Side-chain recognition between a nanobody and a polyhydroxyalkanoic acid system protein

The target is a polyhydroxyalkanoic acid system protein from an Oceanospirillaceae bacterium, or possibly one domain of it.

Target sequence: MAKVSIQYPHQLTLNEAREAAEHFAEKLHAKLAVNYSWQGDTMQLERQGVRGALILAPGQVTIELQLNMMLTPMQGQIEAEIRRQLEKYLG

Starting nanobody (VHH): QVQLQESGGGLVQAGGSLRLSCAASRSLAYGTILNWYRQPPGMQRELVATIFGDDTALYADSVKGRFTISRDRARNTVYLQMNSLKPEDTGVYYCNALYILLRELELSDYWGQGTQVTVSS

Backbone model:
Amino acid sequence: MAKVSIQYPHQLTLNEAREAAEHFAEKLHAKLAVNYSWQGDTMQLERQGVRGALILAPGQVTIELQLNMMLTPMQGQIEAEIRRQLEKYLG
Amino acid sequence: QVQLQESGGGLVQAGGSLRLSCAASRSLAYGTILNWYRQPPGMQRELVATIFGDDTALYADSVKGRFTISRDRARNTVYLQMNSLKPEDTGVYYCNALYILLRELELSDYWGQGTQVTVSS
Repeated sequence: MAKVSIQYPHQLTLNEAREAAEHFAEKLHAKLAVNYSWQGDTMQLERQGVRGALILAPGQVTIELQLNMMLTPMQGQIEAEIRRQLEKYLG
Repeated sequence: QVQLQESGGGLVQAGGSLRLSCAASRSLAYGTILNWYRQPPGMQRELVATIFGDDTALYADSVKGRFTISRDRARNTVYLQMNSLKPEDTGVYYCNALYILLRELELSDYWGQGTQVTVSS
């Protein structure tokens, strides 16, 4: 399995970051069939081929994903798109 | 919409071979990922083999060296050649087509109905 680990700084309050993360997660659910649920300040992410978490902290969000073998060749594209979305929602 | 139809399953003795076929109802977009999954009795569905748009193939460790995924683009068909079959290869085999455009947030995911493979000892 390939692993994606991104740490991205933000200048939002924790509450604002949570709202932005929720909005992003709703879009992922609608468009890419990603299920999500909150566990404290951690959002668990699940889809066939991908599982992981989005972890909120003051001044930073961390995303950790595990990809199955069919998505492993797309690891670079997945990471690049996640960074683009983080800039859009947190930047 | 794409419809996928598997065929070629059946009963075979251990050490034998089967060739599964999966026909698509229309041409698939370039970059479509084609997969074979299997579901053993009482177990979760598991990925067996993958063929990518450039014909690169990947295999689960349990089938490497025994199974070969291939395709015939003119017939819109993907194959799984299964050699040296073992009783643990028994299960329902599913064909799956997956197309993702991440920048467009576009996903198409199609499954066949499955074909039973039974390997007797």

The target's site combines a protruding stretch of nonpolar residues, M69, M70, P73 and M74, with helical surfaces bearing K27, K31, L32, Q77, I78 and E81. R47, Q48 and R84 also lie within it. Numbering runs sequentially along each chain, without an antibody scheme. All structures and outcomes here are model predictions, untested by experiment. Each candidate is made from the incumbent, the best design so far, and compared with it.

The first candidate carries L105W in the binder's CDR3 loop, where leucine lies against target K27, K31 and L32. One would expect this variant to bind far more weakly than the incumbent. No reliable pose emerges. Leucine can nestle between another leucine and the hydrocarbon stems of lysines, and a broad, rigid indole probably cannot.

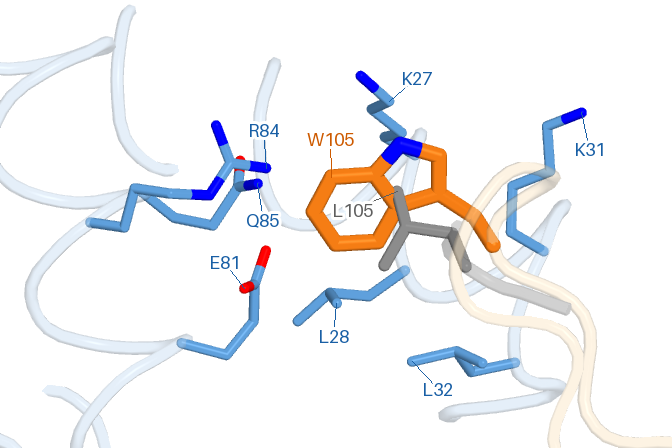
L105W overlaid on the incumbent's pose near target K27, K31 and L32, with the old side chain gray, the new one orange and target residues blue. The close-ups each come from a single predicted structure, whose polar contacts are dashed; the description keeps to bonds found in a majority of the models.

The next combines L102A, L107M and D109A in CDR3. L102 rests on target M74, Q77, I78 and E81, L107 meets L32, and D109 forms a salt bridge with R47. Given these mutations, the model expects greatly diminished binding. It cannot place the binder with confidence. Nonpolar surface and a charge pair are removed together, so their effects cannot be separated.

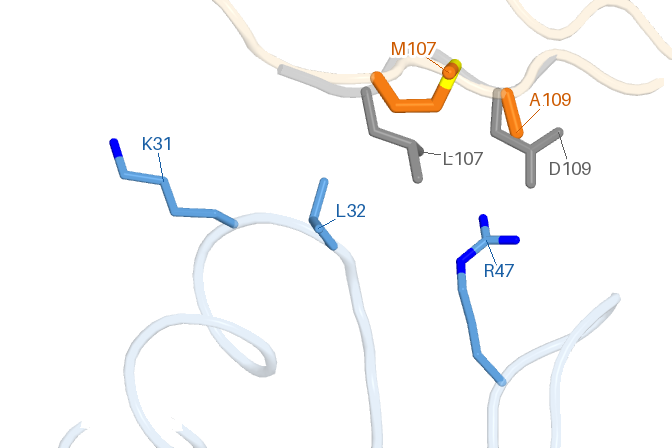
L107M and D109A overlaid on the incumbent's pose, with target K31, L32 and R47.

F52H alters a CDR2 phenylalanine that sits against target M70 and P73. This mutation is predicted to make the nanobody bind better, and the candidate becomes the incumbent. Histidine keeps the P73 contact and hydrogen-bonds to the backbone of M70, while binder T50 gains contact with M69 and L58 with P73. The smaller, polar ring may satisfy a backbone group while letting its neighbors settle closer.

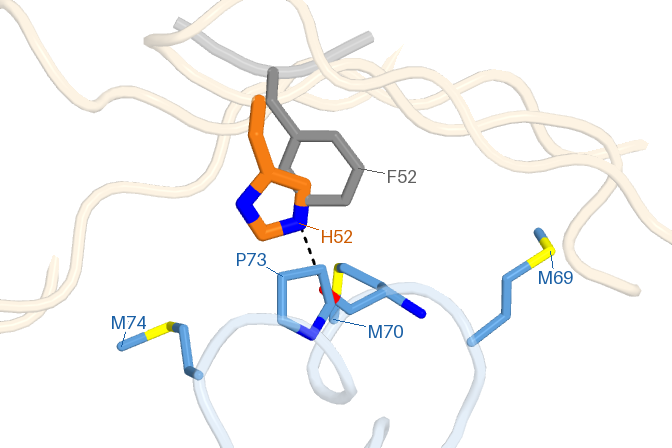
F52H beside target M69, M70, P73 and M74.

I33K replaces a CDR1 isoleucine that touches target M70. In the prediction, this variant engages the target much less strongly than the incumbent. No dependable pose is found. Several nonpolar binder residues surround M70, and burying a charge among them is probably costly.

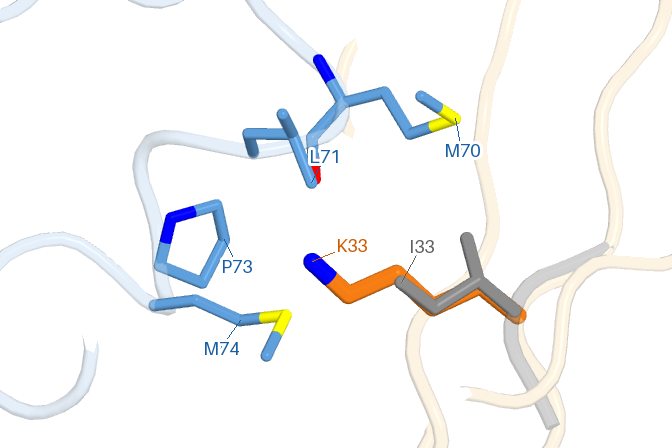
I33K overlaid on the incumbent's pose, near target M70, L71, P73 and M74.

T50I, H52K and L105V come together. T50 touches target M69 and M70, H52 meets the M70 backbone and P73, and L105 lies on K27, K31 and L32. The predicted effect on affinity is severely detrimental. The binder's placement becomes uncertain. Crowding at 50, loss of the ring at 52 and shorter reach at 105 are all possible causes.

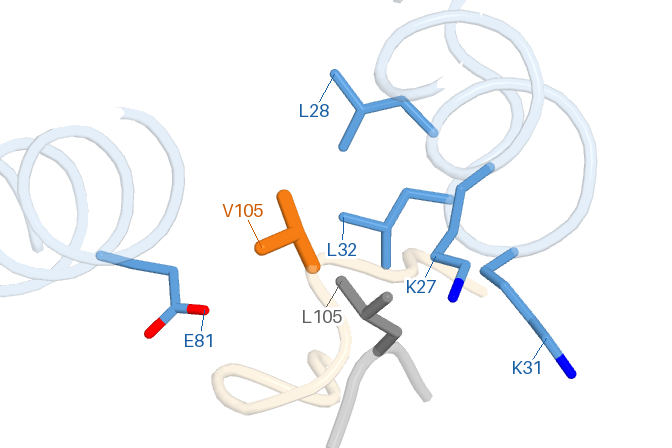
L105V overlaid on the incumbent's pose, with target K27, K31, L32 and E81.

G31T, D55G and Y99N change one residue in each of the binder's CDRs, none in steady contact with the target. Should they be adopted, the target is expected to be held more tightly, and all three pass into the new incumbent alongside H52. The new residues make no steady contacts either, and binder Y37 loses its packing against target Q48. The contacts do not explain the gain. Altered loop conformation might, but no single mutation can be credited.

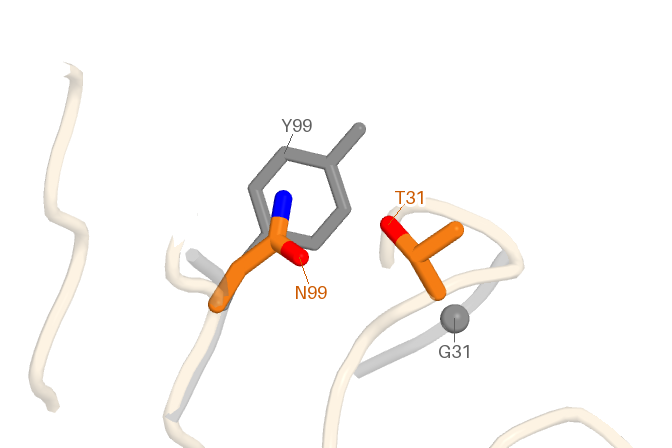
G31T and Y99N, with no target residue near enough to be drawn.

Y59S shortens a CDR2 tyrosine that only grazes target M69. One would expect the variant to bind about as tightly as the incumbent, which stays. Serine also grazes M69, while binder T56 picks up contact with P73 and R103 with R84. The tyrosine ring appears to contribute little.

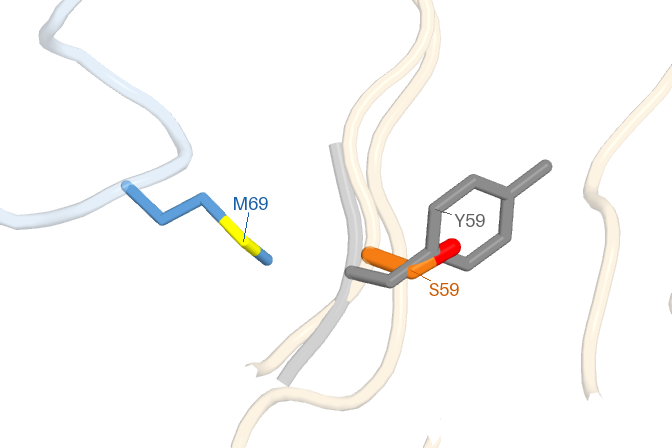
Y59S next to target M69.

Another candidate joins T50L, R103T and D109Y. T50 lies against target M69 and M70, R103 sits near the like-charged R84, and D109 by now has no steady partner. Given this set, the model expects much poorer binding. No convincing pose results. Removing a positive charge near R84 seems sensible, but any benefit may be swamped by the larger side chains at 50 and 109.

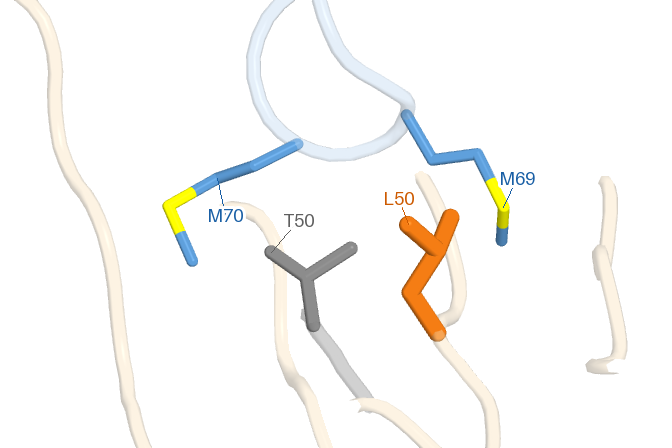
T50L beside target M69 and M70.

N35S trims a CDR1 asparagine that rests on target M70. The mutation is predicted to make the nanobody bind worse. Serine scarcely reaches M70, and binder T50 loses M69. The salt bridge from binder D109 to R47 returns, as does the starting design's contact between W111 and Q48, yet these do not compensate. A close fit around the methionines seems to matter more.

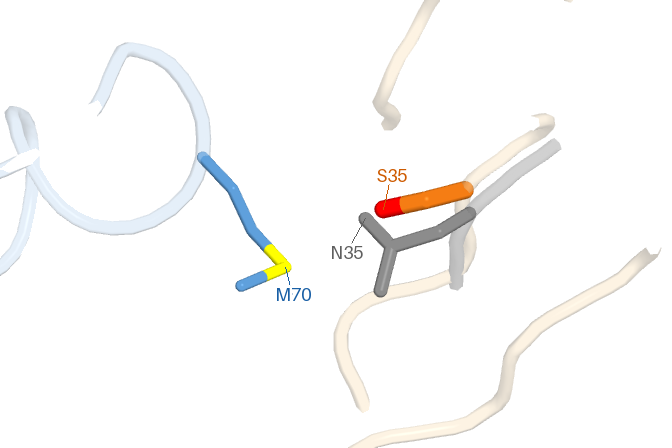
N35S beside target M70.

H52D, L102I and L105G alter the histidine at target M70 and P73, the leucine at M74, Q77, I78 and E81, and the leucine at K27, K31 and L32. As modelled, this variant engages the target far less strongly than the incumbent. It has no well-defined pose. Glycine removes a side chain, isoleucine moves a branch toward the backbone and aspartate puts charge by a nonpolar patch; any could be responsible.

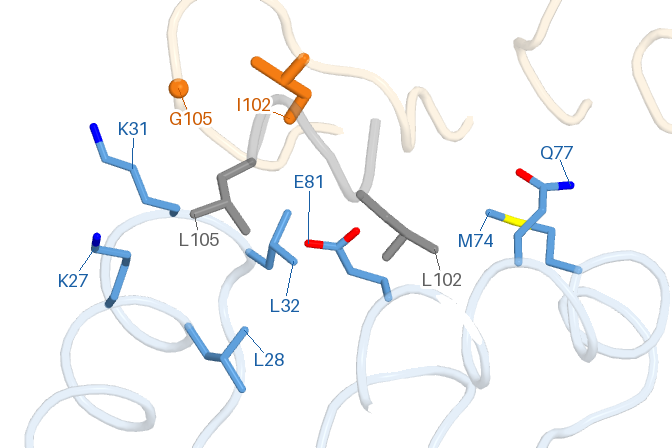
L102I and L105G overlaid on the incumbent's pose, with target K27, K31, L32, M74, Q77 and E81.

L105R puts arginine in place of the leucine that meets target K27, K31 and L32. The expected effect on affinity is strongly detrimental. Arginine finds no steady contact and the pose shifts: binder L102 loses M74 and Q77, while I33 and H52 move onto M74. Repulsion from the lysines is plausible, but neutral tryptophan also fares badly, so the site probably selects for both size and nonpolar character.

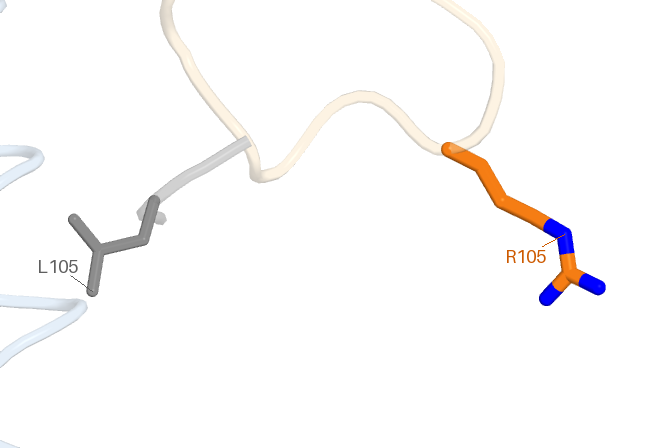
L105R with the incumbent overlaid on the variant's pose and no target residue near enough to be drawn.

L58I, R103K and L105S are tried together. L58 touches target M69 and P73, R103 is near R84, and L105 occupies its place by K27, K31 and L32. Should these be adopted, the model has the target held far more weakly. It settles on no trustworthy pose. Losing L105 is the likeliest cause, given the single mutations there, though the two conservative changes may contribute.

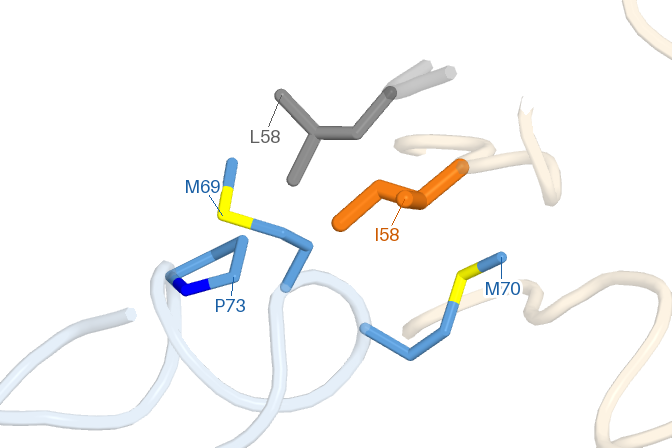
L58I beside target M69, M70 and P73.

D109Y alone replaces the CDR3 aspartate that lacks a steady target contact. One would expect this variant to bind much more weakly than the incumbent. The tyrosine lies against target M70, L71 and M74, but in a different pose. It may compete for the surface that other binder residues normally cover, so its new contacts are no evidence of improvement. This mutation could also account for the result with T50L and R103T.

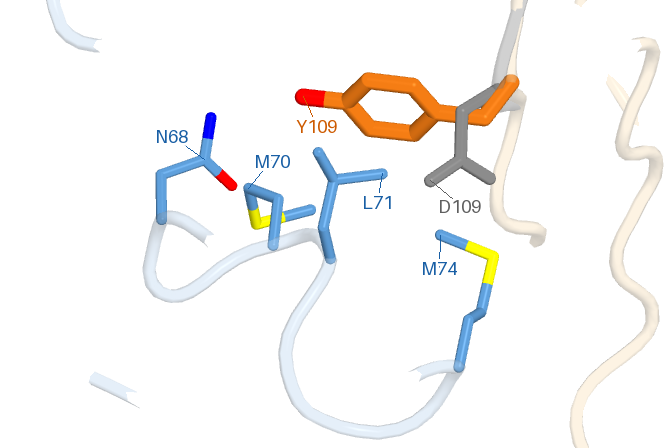
D109Y near target N68, M70, L71 and M74, with the incumbent overlaid on the variant's pose.

Y59L exchanges the tyrosine at the edge of target M69 for an aliphatic residue. Given this mutation, the model expects essentially unaltered binding, and the incumbent stays. Leucine only brushes M69, and binder R103 gains contact with R84. Position 59 probably lies too far out for a nonpolar side chain to add much.

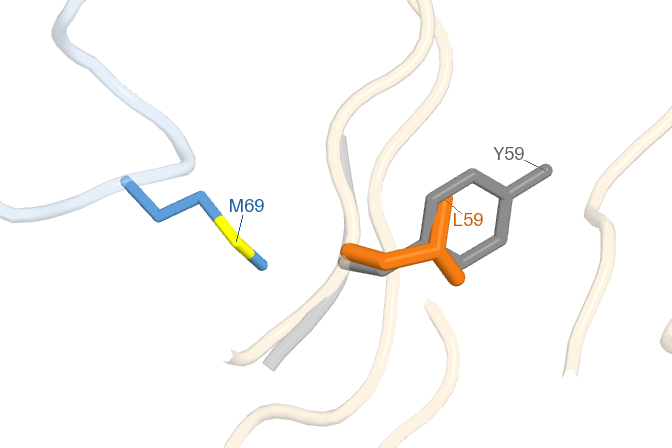
Y59L next to target M69.

L102D introduces a carboxylate where leucine spans target M74, Q77, I78 and E81. This is predicted to make the nanobody bind far worse. Aspartate retains only a faint contact with E81, the pose shifts, and binder L105 loses K31 and L32. Binder I100 reaches I78 without rescuing the design. A short acid probably both uncovers the nonpolar patch and repels E81.

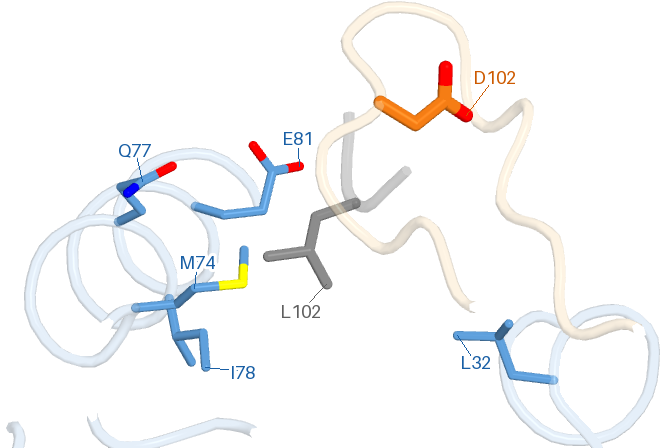
L102D with target L32, M74, Q77, I78 and E81.

H52W enlarges the ring that touches target P73 and hydrogen-bonds to the M70 backbone. The variant is computed to engage the target much less strongly than the incumbent. Tryptophan keeps a hydrogen bond to that backbone and lies against M70, P73 and M74, while binder T50 loses M69. These contacts do not readily explain so large a loss. The bulkier ring may hold its neighbors away, consistent with T50 gaining M69 when histidine replaces phenylalanine.

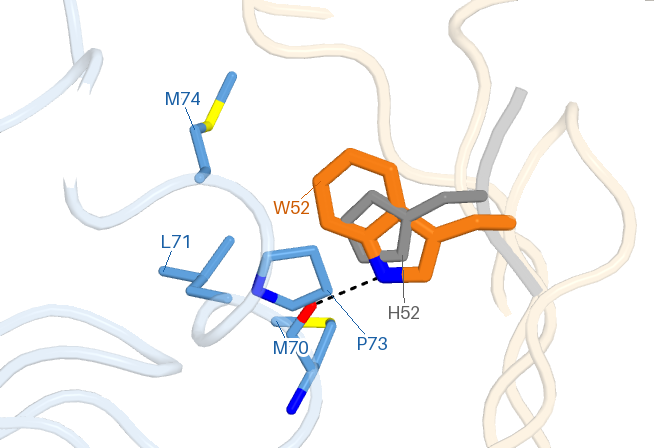
H52W with target M70, L71, P73 and M74.

T50Y, T56I and R103K change the threonine on target M69 and M70, a threonine that skims P73, and the arginine near R84. The predicted effect on affinity is highly detrimental. No credible pose is obtained. Tyrosine may overfill the space at 50, as isoleucine and leucine might, but none of these is tested alone.

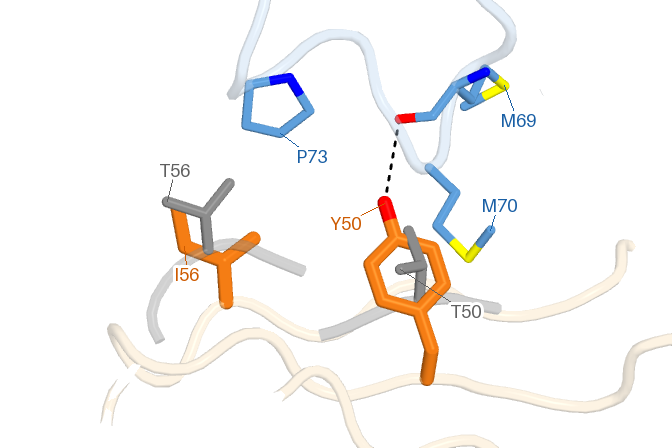
T50Y and T56I beside target M69, M70 and P73.

Y59F removes the hydroxyl from the tyrosine bordering target M69. Should it be adopted, the target is expected to be held about equally tightly, so the incumbent stays. Phenylalanine makes the same marginal contact, and binder R103 again touches R84. Neither hydroxyl nor ring appears important here.

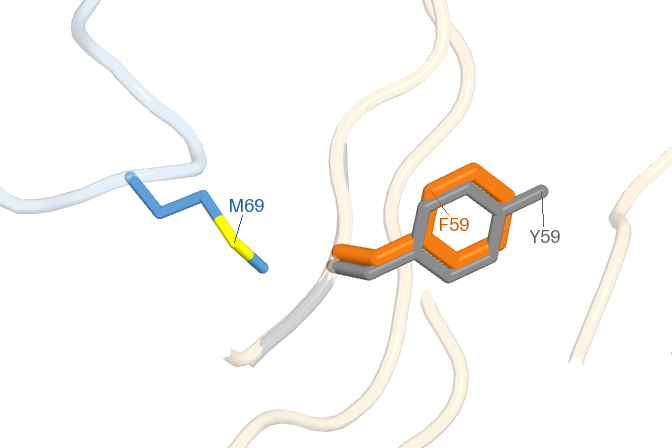
Y59F next to target M69.

The best design overall carries G31T, F52H, D55G and Y99N. It is predicted to bind far better than the starting nanobody, with moderate confidence in the modelled interface.

Final sequence: QVQLQESGGGLVQAGGSLRLSCAASRSLAYTTILNWYRQPPGMQRELVATIHGDGTALYADSVKGRFTISRDRARNTVYLQMNSLKPEDTGVYYCNALNILLRELELSDYWGQGTQVTVSS

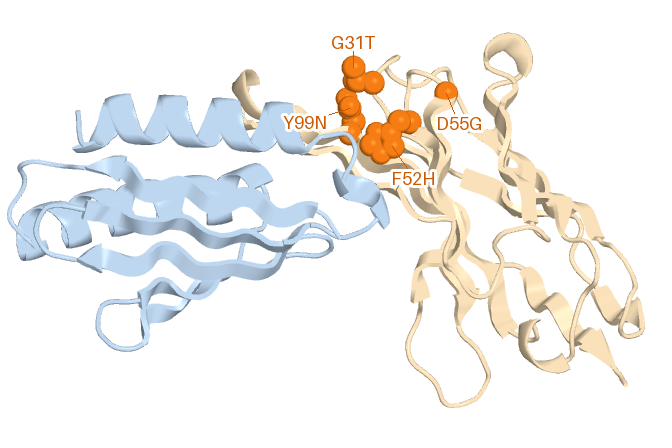
The final complex, with the target pale blue, the binder pale orange and the side chains that differ from the start as orange spheres.

The predictions favor a close, largely nonpolar fit around target M69, M70 and P73, supplied by binder I33, N35, L47, T50, L58 and L98. Position 52 does best with histidine, a compact ring that can hydrogen-bond to the M70 backbone. In CDR3 they favor leucine at 102, against target M74, Q77, I78 and E81, and at 105, against K27, K31 and L32, with L107 also covering L32. Binder Y37 adds a hydrogen bond to Q48. Position 59 accepts varied side chains, and the best design does without the salt bridge to R47.

The predictions disfavor lysine at 33, aspartate at 102, arginine at 105, tryptophan at 52 or 105, tyrosine at 109 and serine at 35. Enlarging T50 is suspect, though only on the evidence of combined mutations. Loop residues away from the target are worth varying, but at the interface the predictions reward side chains of matching size and polarity over those that merely touch more of the surface.